# A three-helix minibinder against an actinomycete Fido domain protein

The starting design is a 68-residue minibinder whose three helices rest on a largely helical face of its target, a Fido domain-containing protein from Actinomycetes.

Target sequence: MTEYLDLEDLLFLANELGCPAVRDVGLLDAAANRPRSTVFGSDAYPSIHVKAAALLESVVRNHPLIDGNKRLGWMSVVVFYGLNGYDVDAPDDDAYDLIIAVTAGAAGVDEISARFEAWCPKRS

Starting design: MKNIKERLKNFEKKLEKAAEEIKKENGTIPPSYKAGKVIYAGPIGNEELDKEMKELIDDLIEAIKKRR

A model of the two together, with the target as the first chain:
Amino acid sequence: MTEYLDLEDLLFLANELGCPAVRDVGLLDAAANRPRSTVFGSDAYPSIHVKAAALLESVVRNHPLIDGNKRLGWMSVVVFYGLNGYDVDAPDDDAYDLIIAVTAGAAGVDEISARFEAWCPKRS
Amino acid sequence: MKNIKERLKNFEKKLEKAAEEIKKENGTIPPSYKAGKVIYAGPIGNEELDKEMKELIDDLIEAIKKRR
């Protein structure tokens, strides 16, 4: 069963990351809930990797915080994987480039999840 | 040190100092050092800093687990 981050988890992370000022709490709550979304009774994001991609995209592109949305987006993904028994083994430069591309609208859920599939193996 | 926020700020200072030393030696800063300042994205090839970041991430995960 997938362990999801809720709104209180994202608020906690934002505070610990030094970016606690929320611009739109509704967008933050929506980002927390998007990975578990269903369409016609089925998961909208079936794999762990596409769930993580949806989380990253929502935080980075929808700007729920005043500042630090990239930082929250990445760290929330890292924590999400860790809760679910996955390692995150992304080269720092490549992770940064992906997040810049997501911010600019150049990478969406499909591209993000493909990268995560390569970077985030399930722990042995 | 229990305060993850404070430890992250101290980590940022260490990263910036390491980047400045590399810049003095080589004239440029590796991209991984700049990316670490923005998002704490992953290993940068500095054994001490990579270990410290892994510990901070593990502590964040544990803090979330304990809240539940």

Binder helix 1 lies against target N15, E16 and L17. Helix 2 and the following loop reach target R71, W74 and the stretch from D92 to I99. Helix 3 covers a hydrophobic patch formed by target F12, L13, M75, V79 and L83, then presents two arginines to the target's acidic N-terminal region.

All structures and binding effects here are computed predictions, and experiments might tell a different story.

## I64V

Binder I64, on helix 3, packs against target F12, L13 and L83. With valine there, the variant performs about like the start in silico and is not kept. Valine retains those partners and adds V79, while a few contacts elsewhere lapse, including binder R67's salt bridge to target E8.

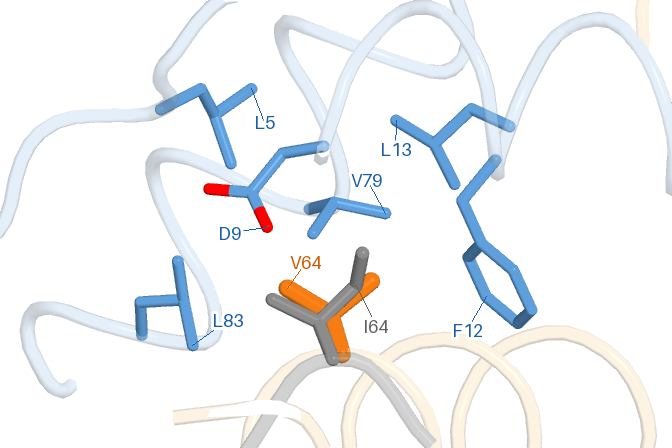
I64V near target F12, L13, V79 and L83, with the old side chain gray, the new one orange and target residues blue. These views use one predicted model apiece and draw its polar contacts as dashes; the text counts only contacts that most of the models share.

## I4Y and A41V

Binder I4, on helix 1, touches target E16; loop residue A41 sits against target W74 and D92, making backbone hydrogen bonds to both. The double mutation underperforms the start in silico. Y4 adds target F12 and V41 adds A95, but both hydrogen bonds disappear. Valine may crowd the loop, though either mutation could be responsible.

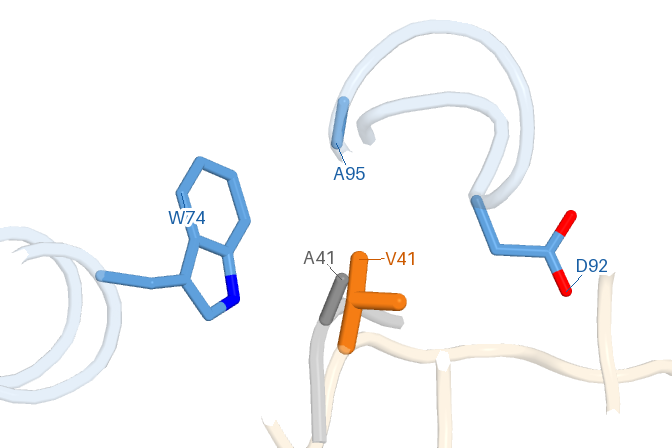
A41V with target W74, D92 and A95.

## K5R

On helix 1, binder K5 hydrogen-bonds to target N15 and leans on E16. By the model, the arginine variant is about as likely to bind as the start. It still bonds to N15 and adds backbone hydrogen bonds with N15 and E16, so either long cation seems adequate.

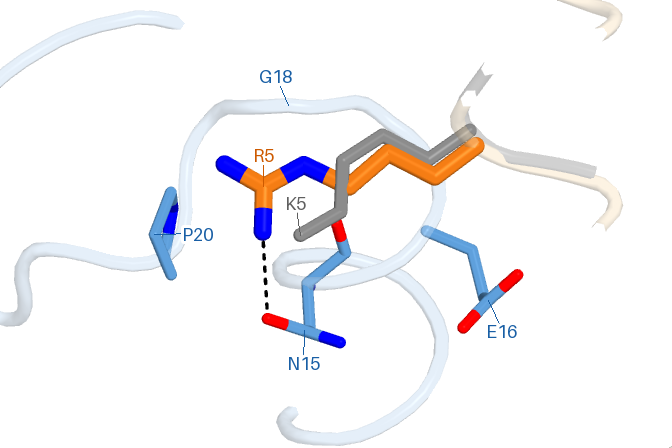
K5R beside target N15 and E16.

## L8K

Binder L8 makes a hydrophobic contact from helix 1 to target L17. Lysine leaves the design less likely to bind, by the model. It still reaches L17, but binder K5 loses its hydrogen bond to target N15, and binder E12 and K37 lose their bonds to target R71. A charge here probably disturbs how the helices sit.

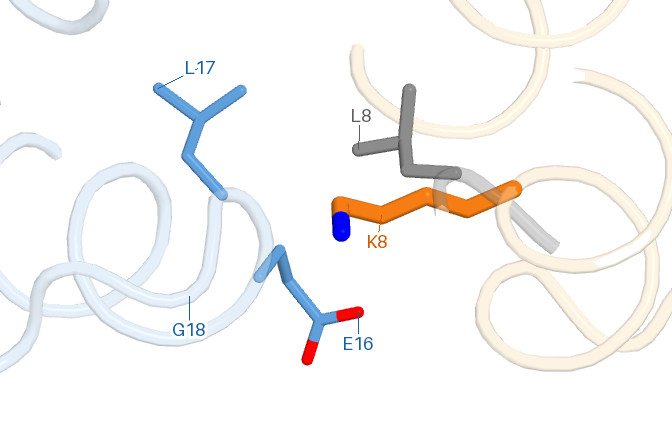
L8K beside target E16, L17 and G18.

## L60R

Binder L60, on helix 3, lies against target L13, E16 and M75. Arginine underperforms the start by a wide margin in silico. The model cannot place this variant reliably, so its contacts are unknown; burying a charge in the hydrophobic patch is the likely cost.

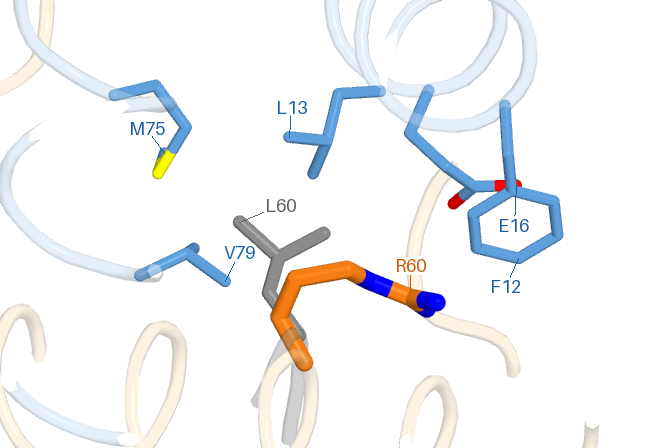
L60R among target L13, E16, M75 and V79.

## L60K

Lysine now replaces the same leucine, next to target L13, E16 and M75. This variant is far less likely to bind than the start, by the model. Again no dependable arrangement emerges, suggesting that the nearby acid cannot compensate for a cation in such nonpolar surroundings.

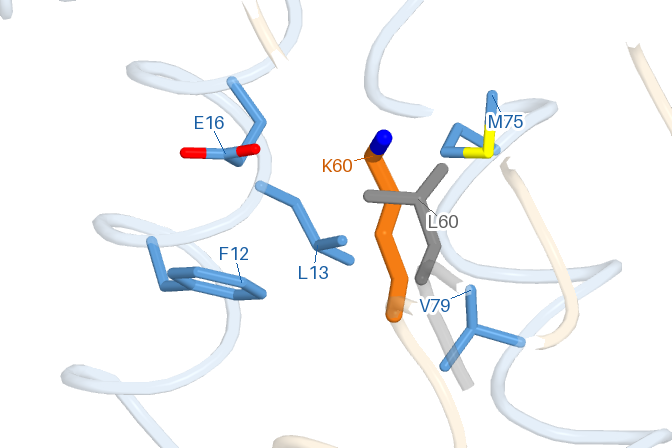
L60K among target L13, E16, M75 and V79.

## I64K and R67V

Binder I64 meets target F12, L13 and L83, while R67 touches F12 and forms salt bridges with target E8 and D9. Mutating both makes little difference in silico, and the start remains the best design so far. V67 has no lasting contact, but K64 pairs with D9 and runs along target L5, V79 and L83, perhaps making up the loss.

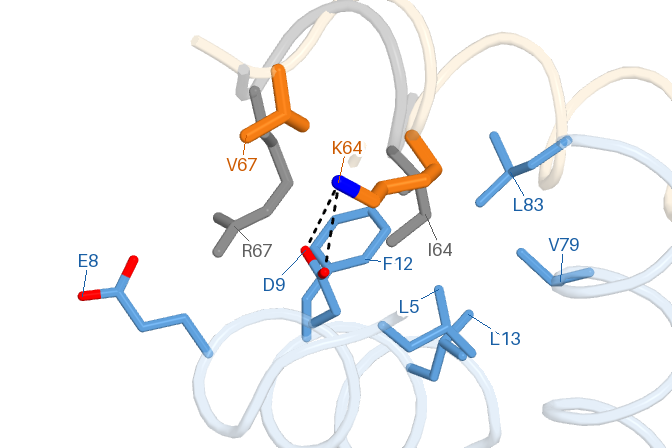
I64K and R67V with target E8, D9, F12 and L83.

## P31R and I39S

On helix 2, binder P31 touches target D93, and I39 nestles among target K70, R71, Y96 and I99. The variant comes out level with the start in silico. R31 gains a salt bridge to target D97 and a hydrogen bond to the D93 backbone, whereas S39 only grazes its neighbours. A gain and a loss may be cancelling.

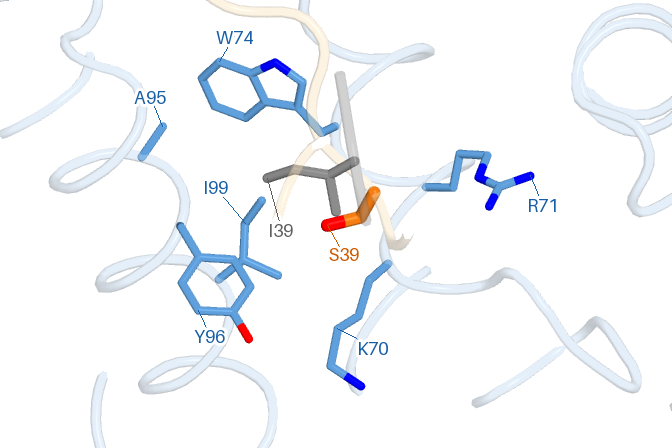
I39S with target K70, R71, W74, Y96 and I99.

## I57V

Binder I57, on helix 3, rests on target M75 and V78. Valine outperforms it in silico, and I57V is carried forward. The shorter side chain only brushes those residues, and some contacts elsewhere fade. Relief of crowding is possible, but the contacts do not explain the gain.

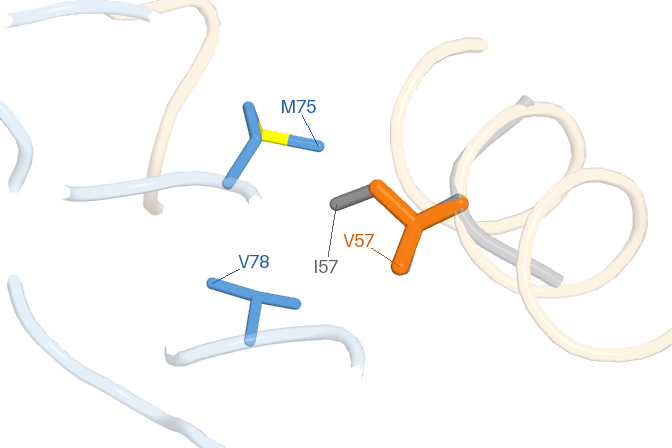
I57V opposite target M75 and V78.

## V38A

Binder V38, on helix 2, touches target Y96 and makes a backbone hydrogen bond to R71. With alanine, the model finds binding more likely than for I57V alone, so V38A is kept too. Both interactions survive, although binder I39 loses target I99. The extra bulk of valine appears unnecessary, and alanine's preference for helices may help.

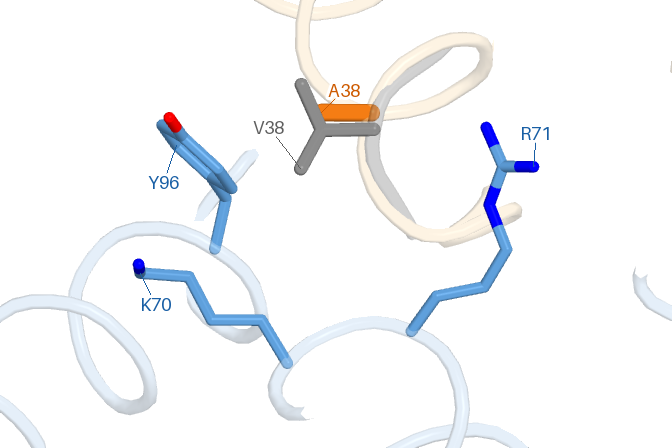
V38A near target K70, R71 and Y96.

## I39Y

In the best design so far, binder I39 contacts target K70, R71, W74 and Y96. The tyrosine variant underperforms in silico. Its ring reaches target I99 but gives up R71 and W74, and binder A38 comes away from Y96. The pocket seems poorly shaped for a large aromatic.

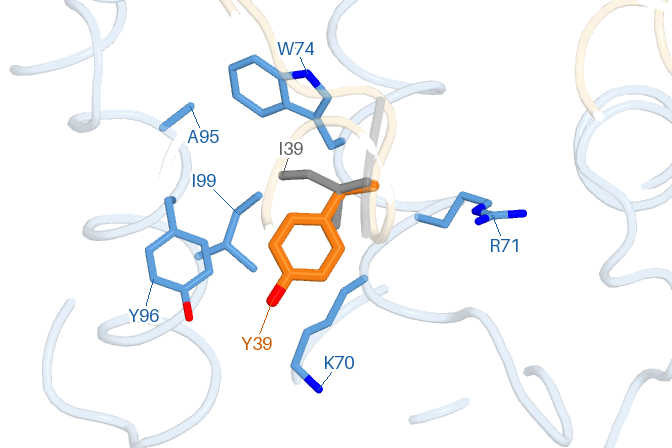
I39Y among target K70, R71, W74, Y96 and I99.

## F11L

Binder F11, on helix 1, has no persistent contact with the target. Changing it to leucine makes binding far less likely, by the model. Leucine also stays off the target, so the contacts offer no explanation. The phenyl ring may support the binder's own fold.

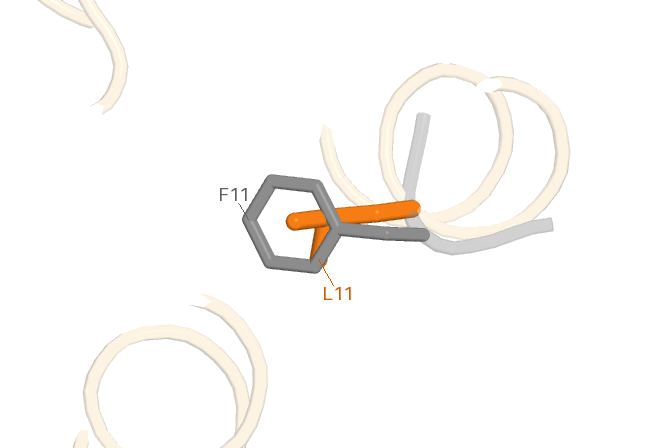
F11L on the binder, with no target residue close enough to draw.

## I4R

Binder I4 now only skims target E16. Arginine at this position underperforms the best design so far in silico. It forms a salt bridge with E16, but neighbouring binder K5 loses its backbone hydrogen bond to that residue. The new pairing may pull helix 1 out of position.

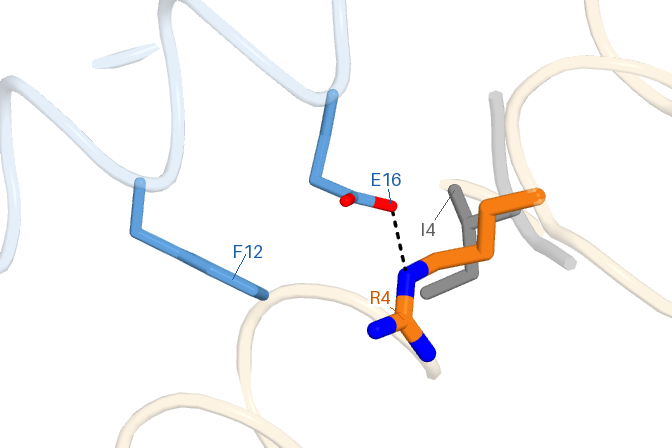
I4R near target F12 and E16.

## A41T and I64L

At this stage binder A41 rests on target W74, and I64 touches target L5, D9, F12, L13 and L83. The model finds the double mutant about equally likely to bind, and it is not kept. T41 adds target A95, while L64 trades L83 for V79. Threonine is branched like valine, which cautions against blaming the earlier I4Y and A41V result on bulk at 41 alone.

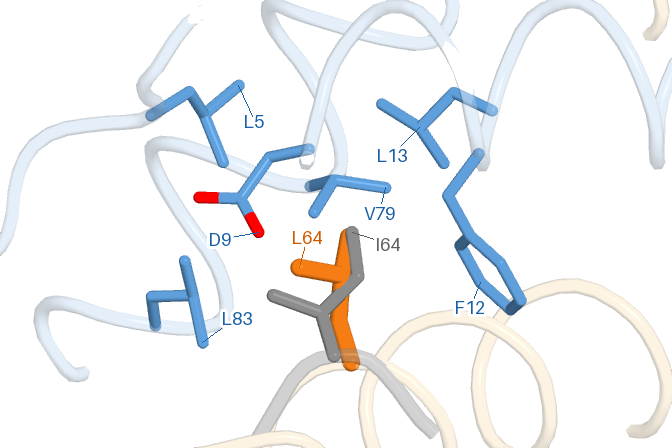
I64L with target F12, L13, V79 and L83.

## I64V with I57V and V38A in place

Valine again replaces binder I64, which lies against target L5, D9, F12, L13 and L83. This time it outperforms the best design so far in silico and is retained. V64 releases L5 and D9 and picks up target V79, as does binder L60. Since the same mutation was neutral at the start, its benefit seems to depend on one or both earlier changes.

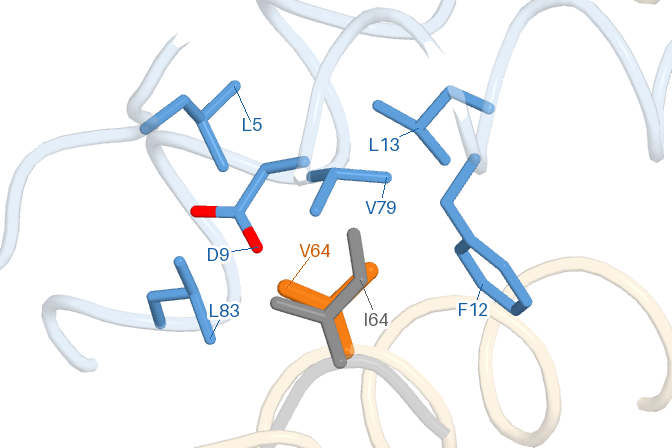
I64V with target L5, D9, F12, L13, V79 and L83.

## P31K and K34I

On helix 2, binder P31 makes only glancing contact with target D93, and K34 has no stable partner on the target. Together the mutations make binding more likely, by the model, and both are carried forward. K31 lies along target D93 and Y96 and forms a salt bridge with D97; I34 just reaches Y96, and binder I39 regains target I99. The salt bridge is a plausible contributor, but neither mutation is tested alone.

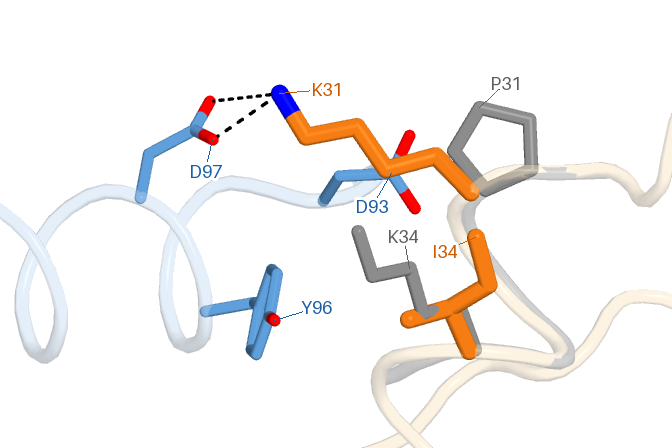
P31K and K34I beside target D93, Y96 and D97.

## I4P

Binder I4 still has only a light touch on target E16. In silico, proline underperforms the best design so far. Its own contact is just as slight, while binder L60 loses target V79 and binder V57 gains V78. Proline may distort the beginning of helix 1.

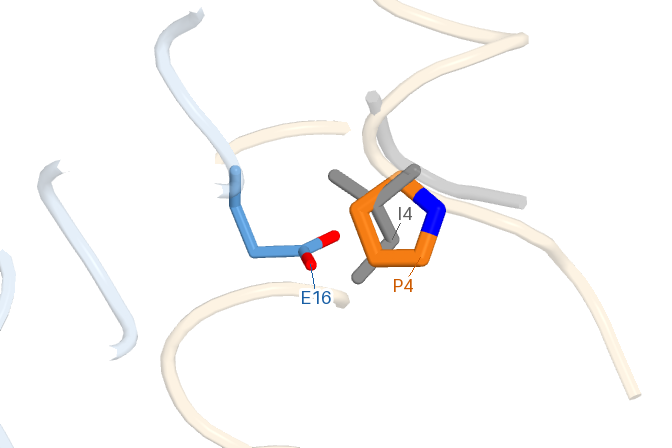
I4P next to target E16.

## The final design and what the target wants

The best design overall carries P31K, K34I, V38A, I57V and I64V. By the model it is far more likely to bind than the start, and its interface is predicted with confidence.

Final design: MKNIKERLKNFEKKLEKAAEEIKKENGTIPKSYIAGKAIYAGPIGNEELDKEMKELVDDLIEAVKKRR

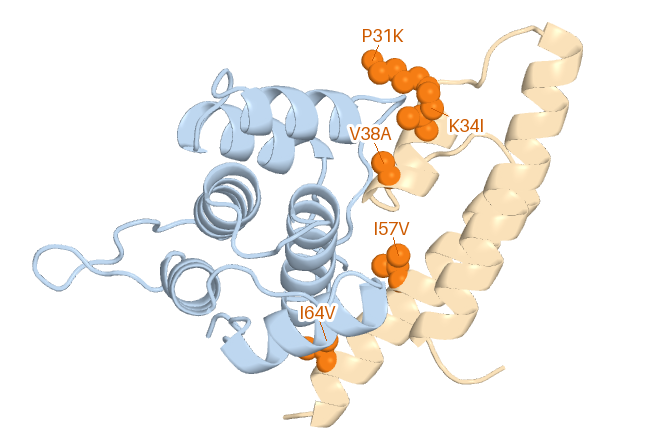
The final complex, with the target pale blue, the binder pale orange and side chains that differ from the start as orange spheres.

The predictions favor a nonpolar face on helix 3, with binder L60, I61 and V64 covering target F12, L13, V79 and L83. Small branched side chains suit 57 and, in the later background, 64. At the patch's edge, binder R68 pairs with target D9.

Around target R71, the favored design supplies an acid at binder 12, backbone hydrogen bonds from 37 and 38, and packing from I39 and Y40. Alanine suits 38 and suffices at 41. Lysine at 31, facing target D97, is favored together with isoleucine at 34.

On helix 1, the predictions favor keeping binder I4, L8 and F11, even though F11 stays off the target. They argue most strongly against a cation at 60 or leucine at 11, and also against lysine at 8, tyrosine at 39, and arginine or proline at 4.